# Designing a minibinder for an ACT domain

How do you grip a surface that mixes positive charges with greasy patches? On this ACT domain-containing protein from Pseudonocardia, arginines that need polar partners lie beside valines, a methionine and exposed backbone.

Target sequence: MADTRSTPEVLVTSSTLTRPTTATPAVEDCAQLVVEIGEPGTTLDALAKVVTMLRGRRWDVRAVDADLDAGVVRLSVRTDRAELLVGQLQRVVVVGSVSQG

Starting minibinder, 92 residues: SNPYAGKNWTKAEVVEELLRILRELRRAARRGASAEEGMRILERMLDVALAYPDPAYARKTREIAREARSKGNISIEEVVDYGEDVYYNFYN

Here is the predicted structure of the unmutated complex.
């Protein structure tokens, strides 16, 4: 946290070298996908499986936003083959539904 | 008949065997194999996946199998895509 003051914790930290959220970067030409996890209580494990698949199949993922309490993972992916990606996500064992938009 | 039926493999055993077969499927696709040959290789992957006893995994494996078997004019590239779907359900 940038302390609006200039003090010690500095801010540590905090500062951590936290980058700005991906919510602000320009995500042009991206498909927006909403993945709903099908089994309560498994959302973090489901997120890991989704990310592993996205990385292993080399999708150009630009942003990931996970709401673990709601069981929802939102993805921004630069691609002209979004329907292929929807199919792949729908076939992930822990995924209940996938929608575009 | 499924030679892996009832084996109760661990996830790690399934992943290892799936990767071996997936590599075979990828090689077949690179050399121009037919979708029919690719499907025979995919069926072996589906059999291995069913050696893992978790019901949710088995359900998803059967869904993938049904979709692949029912797809008209399937290409070898689509067969590889289904093989990767099966593999990535276990690899983590």
């Amino acid at each position: 946290m940038a302390d609006t003051r200039s003090t010690p914790e500095v801010l540590v930290t905090s500062s951590t070298l936290t980058r700005p959220t991906t919510a602000t970067p320009a995500v042009e030409d991206c498909a927006q996908l909403v993945v709903e996890i099908g089994e309560p209580g498994t959302t973090l494990d489901a997120l890991a499986k989704v990310v592993t698949m996205l990385r292993g199949r080399r999708w150009d993922v630009r942003a990931v936003d996970a709401d673990l309490d709601a069981g929802v993972v939102r993805l921004s992916v630069r691609t002209d083959r979004a329907e292929l990606l929807v199919g792949q996500l729908q076939r992930v064992v822990v995924v209940g539904s996938v929608s575009q938009g | 008949s499924n030679p892996y039926a009832g084996k109760n493999w661990t996830k790690a055993e399934v992943v290892e065997e799936l990767l071996r077969i997936l590599r075979e499927l990828r090689r077949a696709a690179r050399r121009g194999a037919s979708a029919e040959e690719g499907m025979r290789i995919l069926e072996r992957m589906l059999d291995v996946a069913l050696a893992y006893p978790d019901p949710a995994y088995a359900r998803k494996t059967r869904e993938i199998a049904r979709e692949a078997r029912s797809k008209g004019n399937i290409s070898i590239e689509e067969v590889v895509d289904y093989g990767e779907d099966v593999y990535y359900n276990f690899y983590n």

All structures and outcomes here are computed predictions, untested by experiment.

The binder's third and fourth helices meet target R57 and R91 with acidic side chains, while tyrosines cover nearby surface. Each candidate is compared with the parent sequence, the best design so far, and its changes are kept only if it wins.

## Helix 4 and its neighbours

Problem: Does a candidate with R59W and Y88Q at least match the parent sequence?

Solution: No, its predicted binding falls far short. Binder R59 has no steady target contact, but Y88 rests against target M53, G56 and R57 and hydrogen-bonds to the G56 backbone. Losing that ring is the likelier cause, though the candidate has no reliable pose to confirm it.

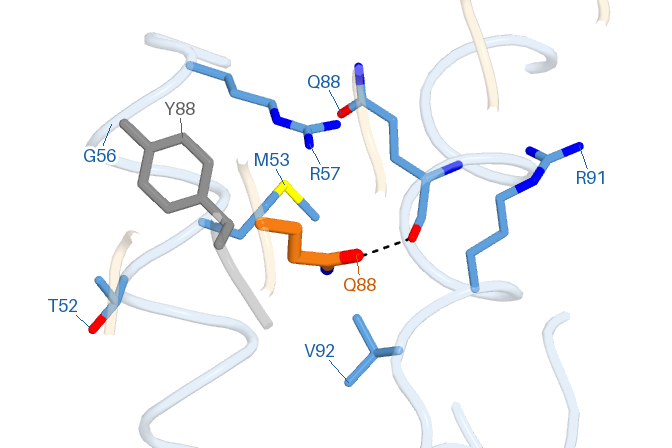
Y88Q near target M53, G56 and R57, with the old side chain gray, the new one orange and target residues blue. Dashes in these pictures mark polar contacts in a single prediction; some don't hold up in repeat predictions, and the text doesn't count them.

Problem: Do D85Q and N89M raise, lower or preserve binding?

Solution: They sharply lower predicted binding. Binder D85 forms salt bridges with target R57 and R91, while N89 hydrogen-bonds to the target backbone at R91 and V93. The new contacts are uncertain, but methionine cannot reproduce an amide's hydrogen bonding.

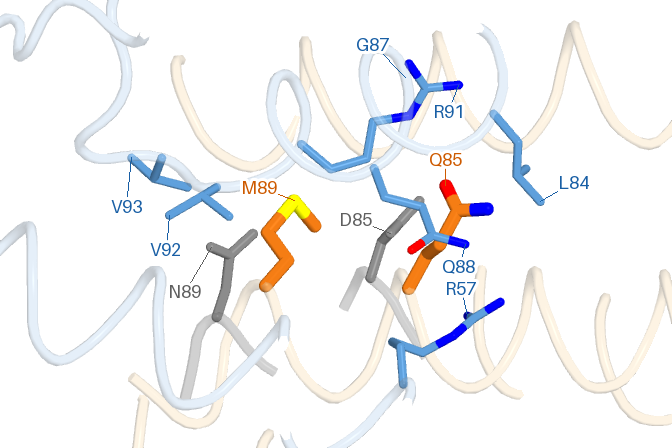
D85Q and N89M beside target R57, R91 and V93.

Problem: Is binding gained or reduced with A56G and E84K?

Solution: Greatly reduced, the prediction says. Binder A56 only grazes the target, whereas E84 pairs with target R57. No clear pose emerges; lysine may repel that arginine, and glycine may loosen helix 3.

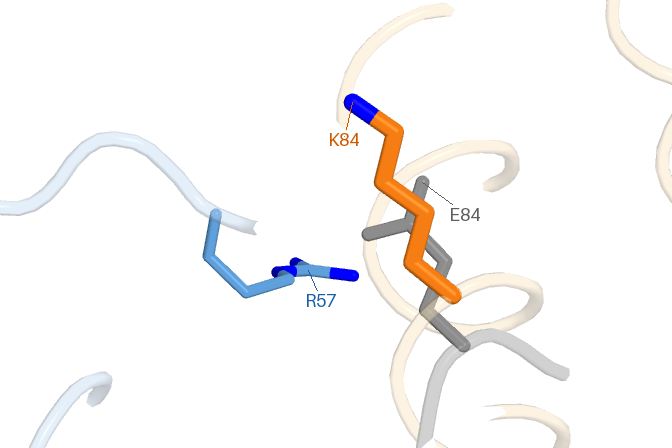
E84K beside target R57.

Problem: Can Y88H with N89Q equal the parent sequence?

Solution: No, modelled binding is far weaker. Histidine shrinks the binder's ring over target M53 and G56, and glutamine lengthens the amide side chain that meets the target backbone. Either could spoil the fit, which is left unresolved.

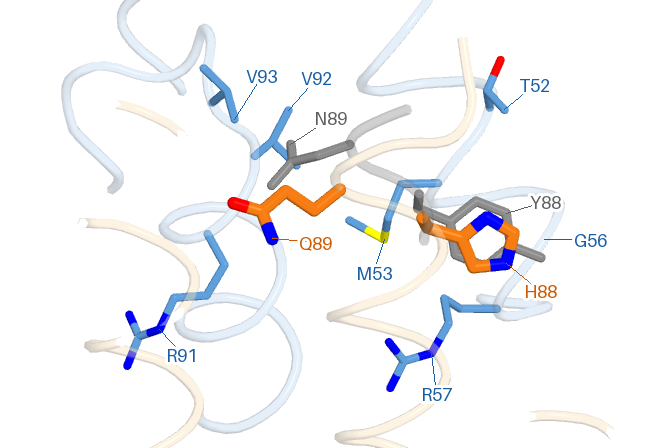
Y88H and N89Q near target M53, G56, R91 and V93.

## Around the target's arginines

Problem: What do K60Y and D85Y do to binding?

Solution: They lower predicted binding steeply. Binder K60, on helix 3, hydrogen-bonds to the backbone of target Q90 and, like binder D85, lies against target R91. Two bulky rings may crowd this area, although their placement is uncertain.

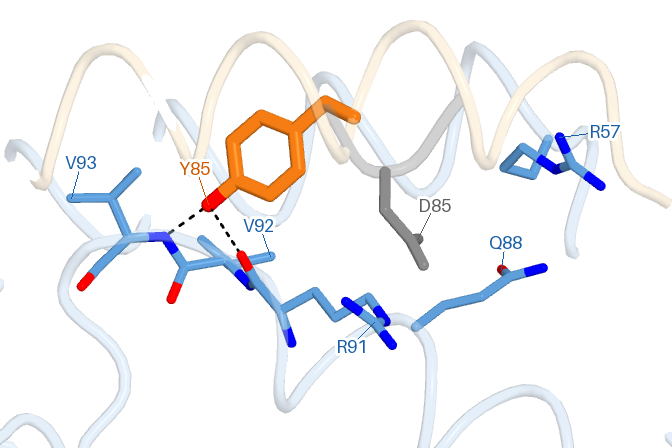
D85Y near target R57, Q88 and R91.

Problem: Do I64E and N89E bring a gain or a loss?

Solution: A large computed loss. Binder I64 leans on target R91, and N89 on target V92 and V93. Acids might seem suited to a basic site, but partly burying them is costly, which could explain why no convincing complex forms.

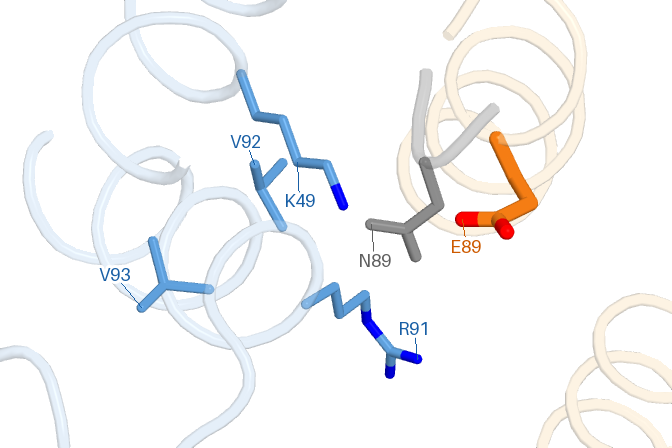
N89E near target K49, R91, V92 and V93.

Problem: Does a candidate with E84Q and D85W keep up with the parent sequence?

Solution: No, it is predicted to trail badly. Both original binder acids pair with target R57. Neutralizing them while inserting a large indole may disrupt that cluster, though the new arrangement is unclear.

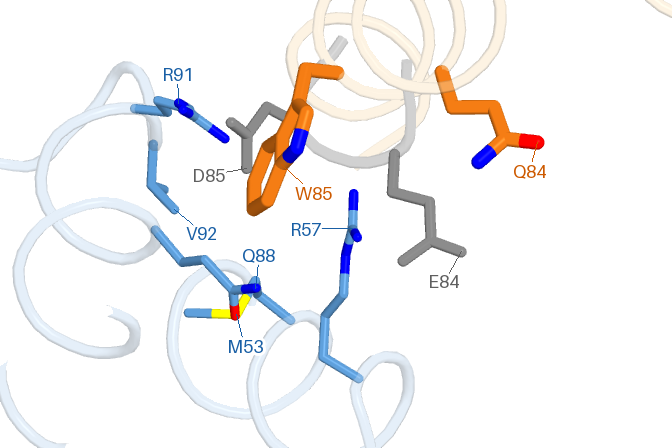
E84Q and D85W beside target R57 and R91.

Problem: Do E67P and N89Q strengthen, weaken or preserve binding?

Solution: They greatly weaken modelled binding. Binder E67 forms a salt bridge with target R91; proline removes the charge and may kink helix 3. With no dependable pose, and binder N89 also altered, the blame cannot be divided.

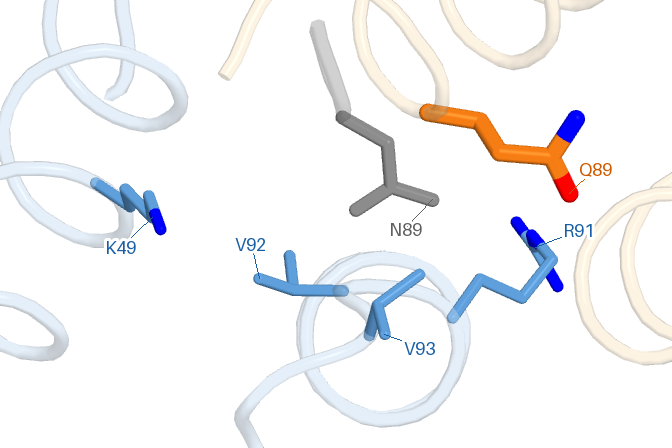
N89Q near target R91, V92 and V93.

## The target's valines and nearby backbone

Problem: Is binding gained or reduced with Y57A and N92V?

Solution: Predicted binding is much reduced. Binder Y57, on helix 3, covers target V93, while the terminal N92 just brushes target K49 and T52. Alanine may leave target V93 exposed, but there is no trustworthy structure to check.

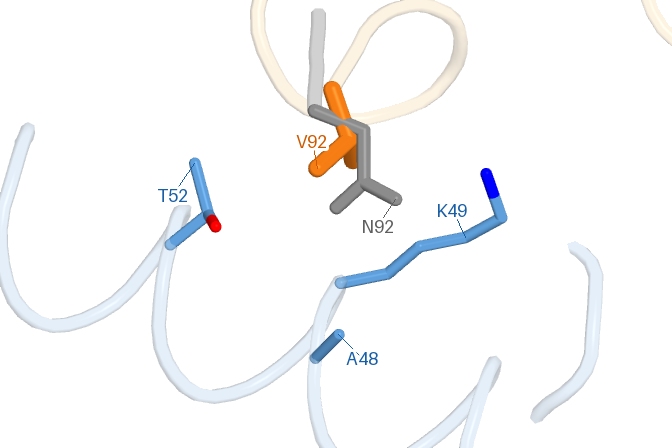
N92V near target A48, K49 and T52.

Problem: Do N89E and N92A clear the bar set by the parent sequence?

Solution: No, the prediction falls well short. The candidate finds no settled position. Since binder N92 makes little contact, losing the bonds from N89 to the target backbone seems the likelier explanation.

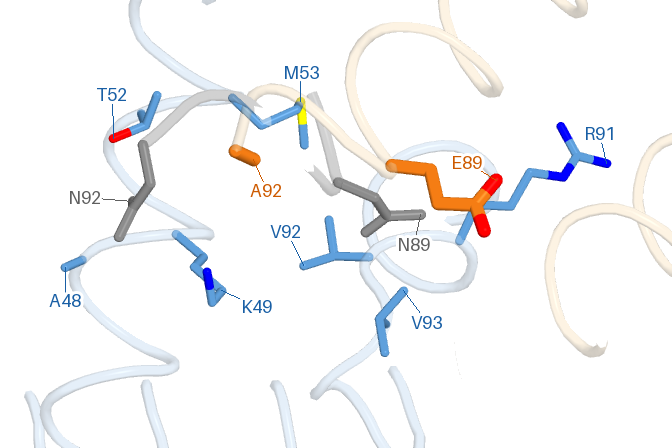
N89E and N92A near target K49, T52, R91 and V93.

Problem: Which way do Y57W and N89I move binding?

Solution: Far downward, as computed. Both original binder residues touch target V93. Their replacements are hydrophobic, yet isoleucine has no side-chain hydrogen bonds and tryptophan may be too large. The resulting geometry is uncertain.

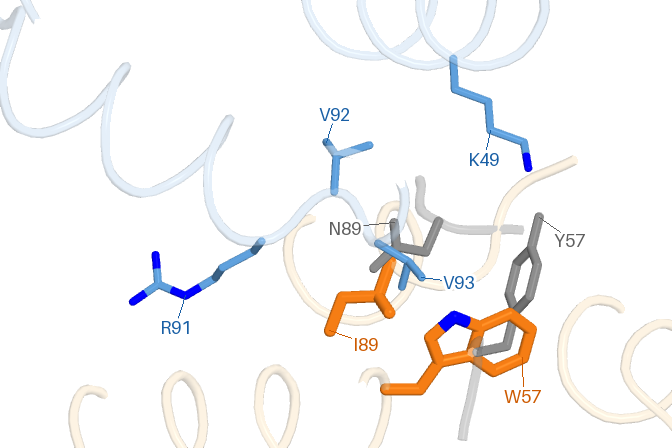
Y57W and N89I around target K49, V92 and V93.

Problem: Do Y82F and F90Y help or hurt?

Solution: They hurt predicted binding severely. Binder Y82 rests on target R91, and F90 skims target K49. Removing one hydroxyl and adding another leaves no credible pose, a result these contacts do not explain.

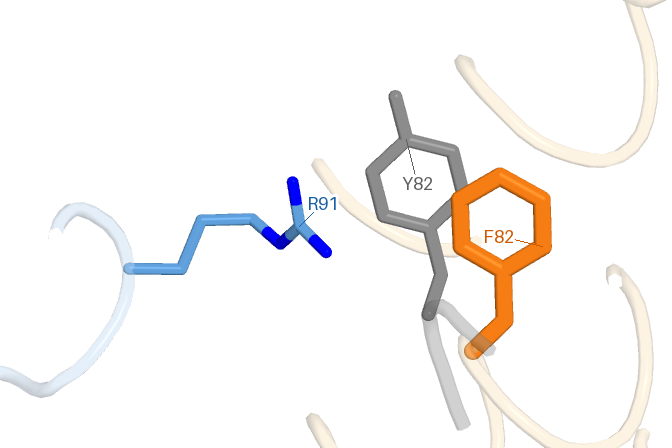
Y82F beside target R91.

Problem: Is a candidate with K60N and N89T as good as the parent sequence?

Solution: No, it is expected to bind far worse. Both changes shorten binder side chains that reach the target backbone, around Q90, R91 and V93. The replacements cannot be placed reliably, but may lack the necessary reach.

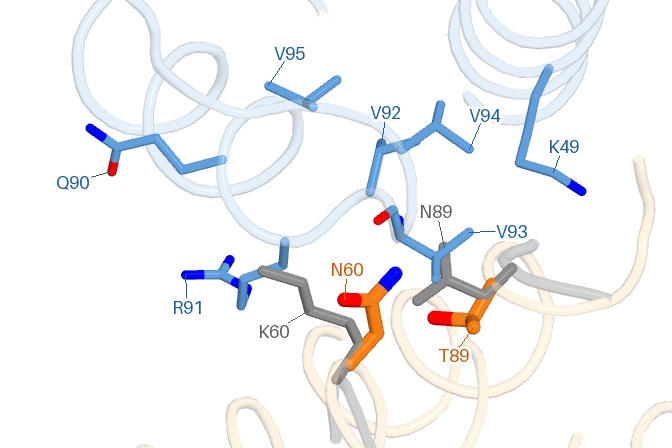
K60N and N89T, laid onto the parent's pose, near target Q90, R91 and V93.

## Along helix 4 to the binder's tail

Problem: Do D81Y and N89D raise, lower or preserve binding?

Solution: They lower it greatly in the prediction. Binder D81 pairs with target R57 and R91 and hydrogen-bonds to target Q88. Tyrosine probably disrupts this network, while aspartate at binder position 89 lacks asparagine's hydrogen-bond donor. No firm pose results.

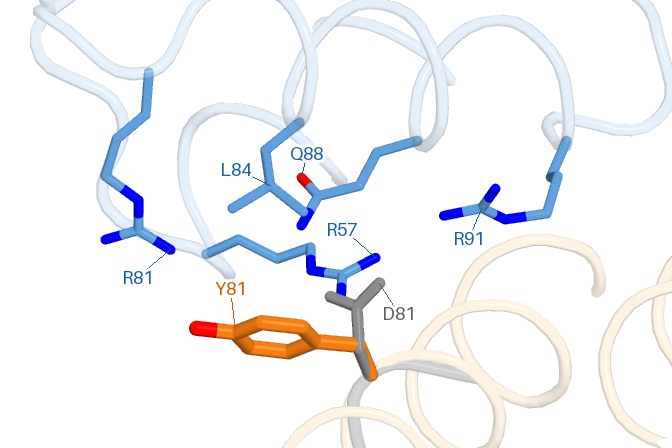
D81Y, laid onto the parent's pose, near target R57, Q88 and R91.

Problem: Is binding gained or lost with Y88R and Y91D?

Solution: Much predicted binding is lost. These binder tyrosines cover the target from T52 to R57. Charged replacements probably pack poorly, and the new arginine may repel target R57, though the pose is undetermined.

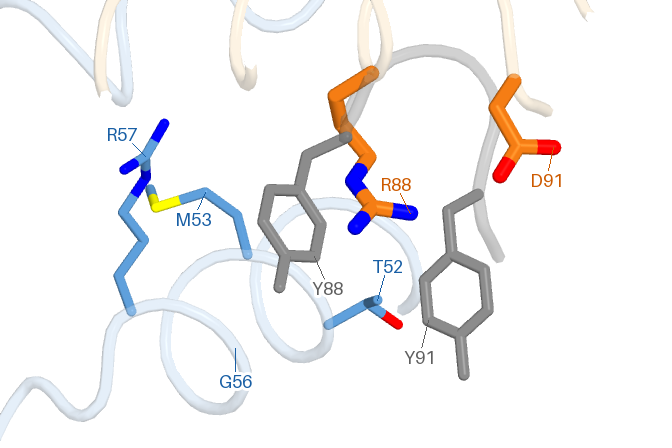
Y88R and Y91D near target T52, M53, G56 and R57.

Problem: Does a candidate with Y91L and N92V at least match the parent sequence?

Solution: Yes, and its predicted binding surpasses it. Binder L91 retains the contact with target T52, and the new valine settles against that threonine, which asparagine only grazed. Binder Y57 also gains a hydrogen bond to target K49. Better nonpolar packing plausibly helps, and the earlier loss with N92V now points toward its partner, Y57A. Both Y91L and N92V enter the parent sequence.

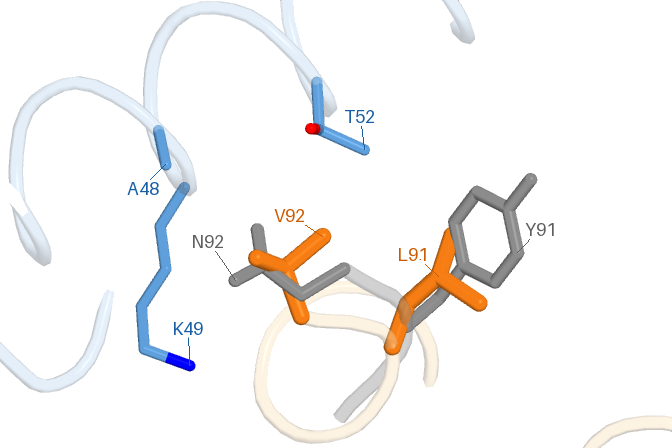
Y91L and N92V beside target A48, K49 and T52.

Problem: Do Y57M and D85S raise, lower or preserve binding relative to this new parent sequence?

Solution: They raise predicted binding. Binder M57 still covers target V93, though the hydrogen bond to target K49 disappears. Binder S85 replaces the salt bridges to target R57 and R91 with hydrogen bonds. With other acids nearby, a small neutral partner may suffice. Neither change can be credited alone, and both are kept.

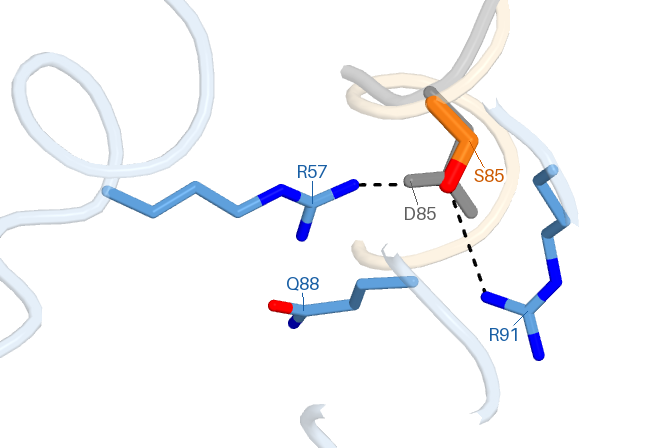
D85S near target R57, Q88 and R91.

## What this target wants

The best design carries Y57M, D85S, Y91L and N92V, and is predicted to bind far better than the start, with a confidently modelled interface.

Final sequence: SNPYAGKNWTKAEVVEELLRILRELRRAARRGASAEEGMRILERMLDVALAYPDPAMARKTREIAREARSKGNISIEEVVDYGESVYYNFLV

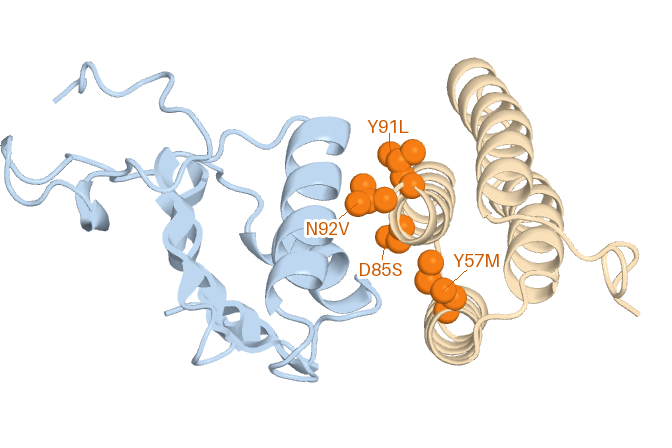
The final complex, with the target pale blue, the binder pale orange and side chains that differ from the start as orange spheres.

The predictions favor surrounding target R57 and R91 with binder acids E67, D81 and E84, supported by packing from I64 and Y82. Binder position 85 appears to need a small polar side chain more than a charge: aspartate and serine fit, whereas candidates with glutamine, tyrosine or tryptophan fare poorly.

They also favor keeping binder K60, Y88 and N89, which combine packing with hydrogen bonds to the target backbone. At the edges, methionine or tyrosine at binder position 57 covers target V93, while binder L91 and V92 supply aliphatic contact around target T52.

The models suggest avoiding new positive charge near target R57, bulk at binder positions 81 and 85, and replacement of binder Y88 or N89. Because every candidate carries two changes, these single-position preferences remain inferences.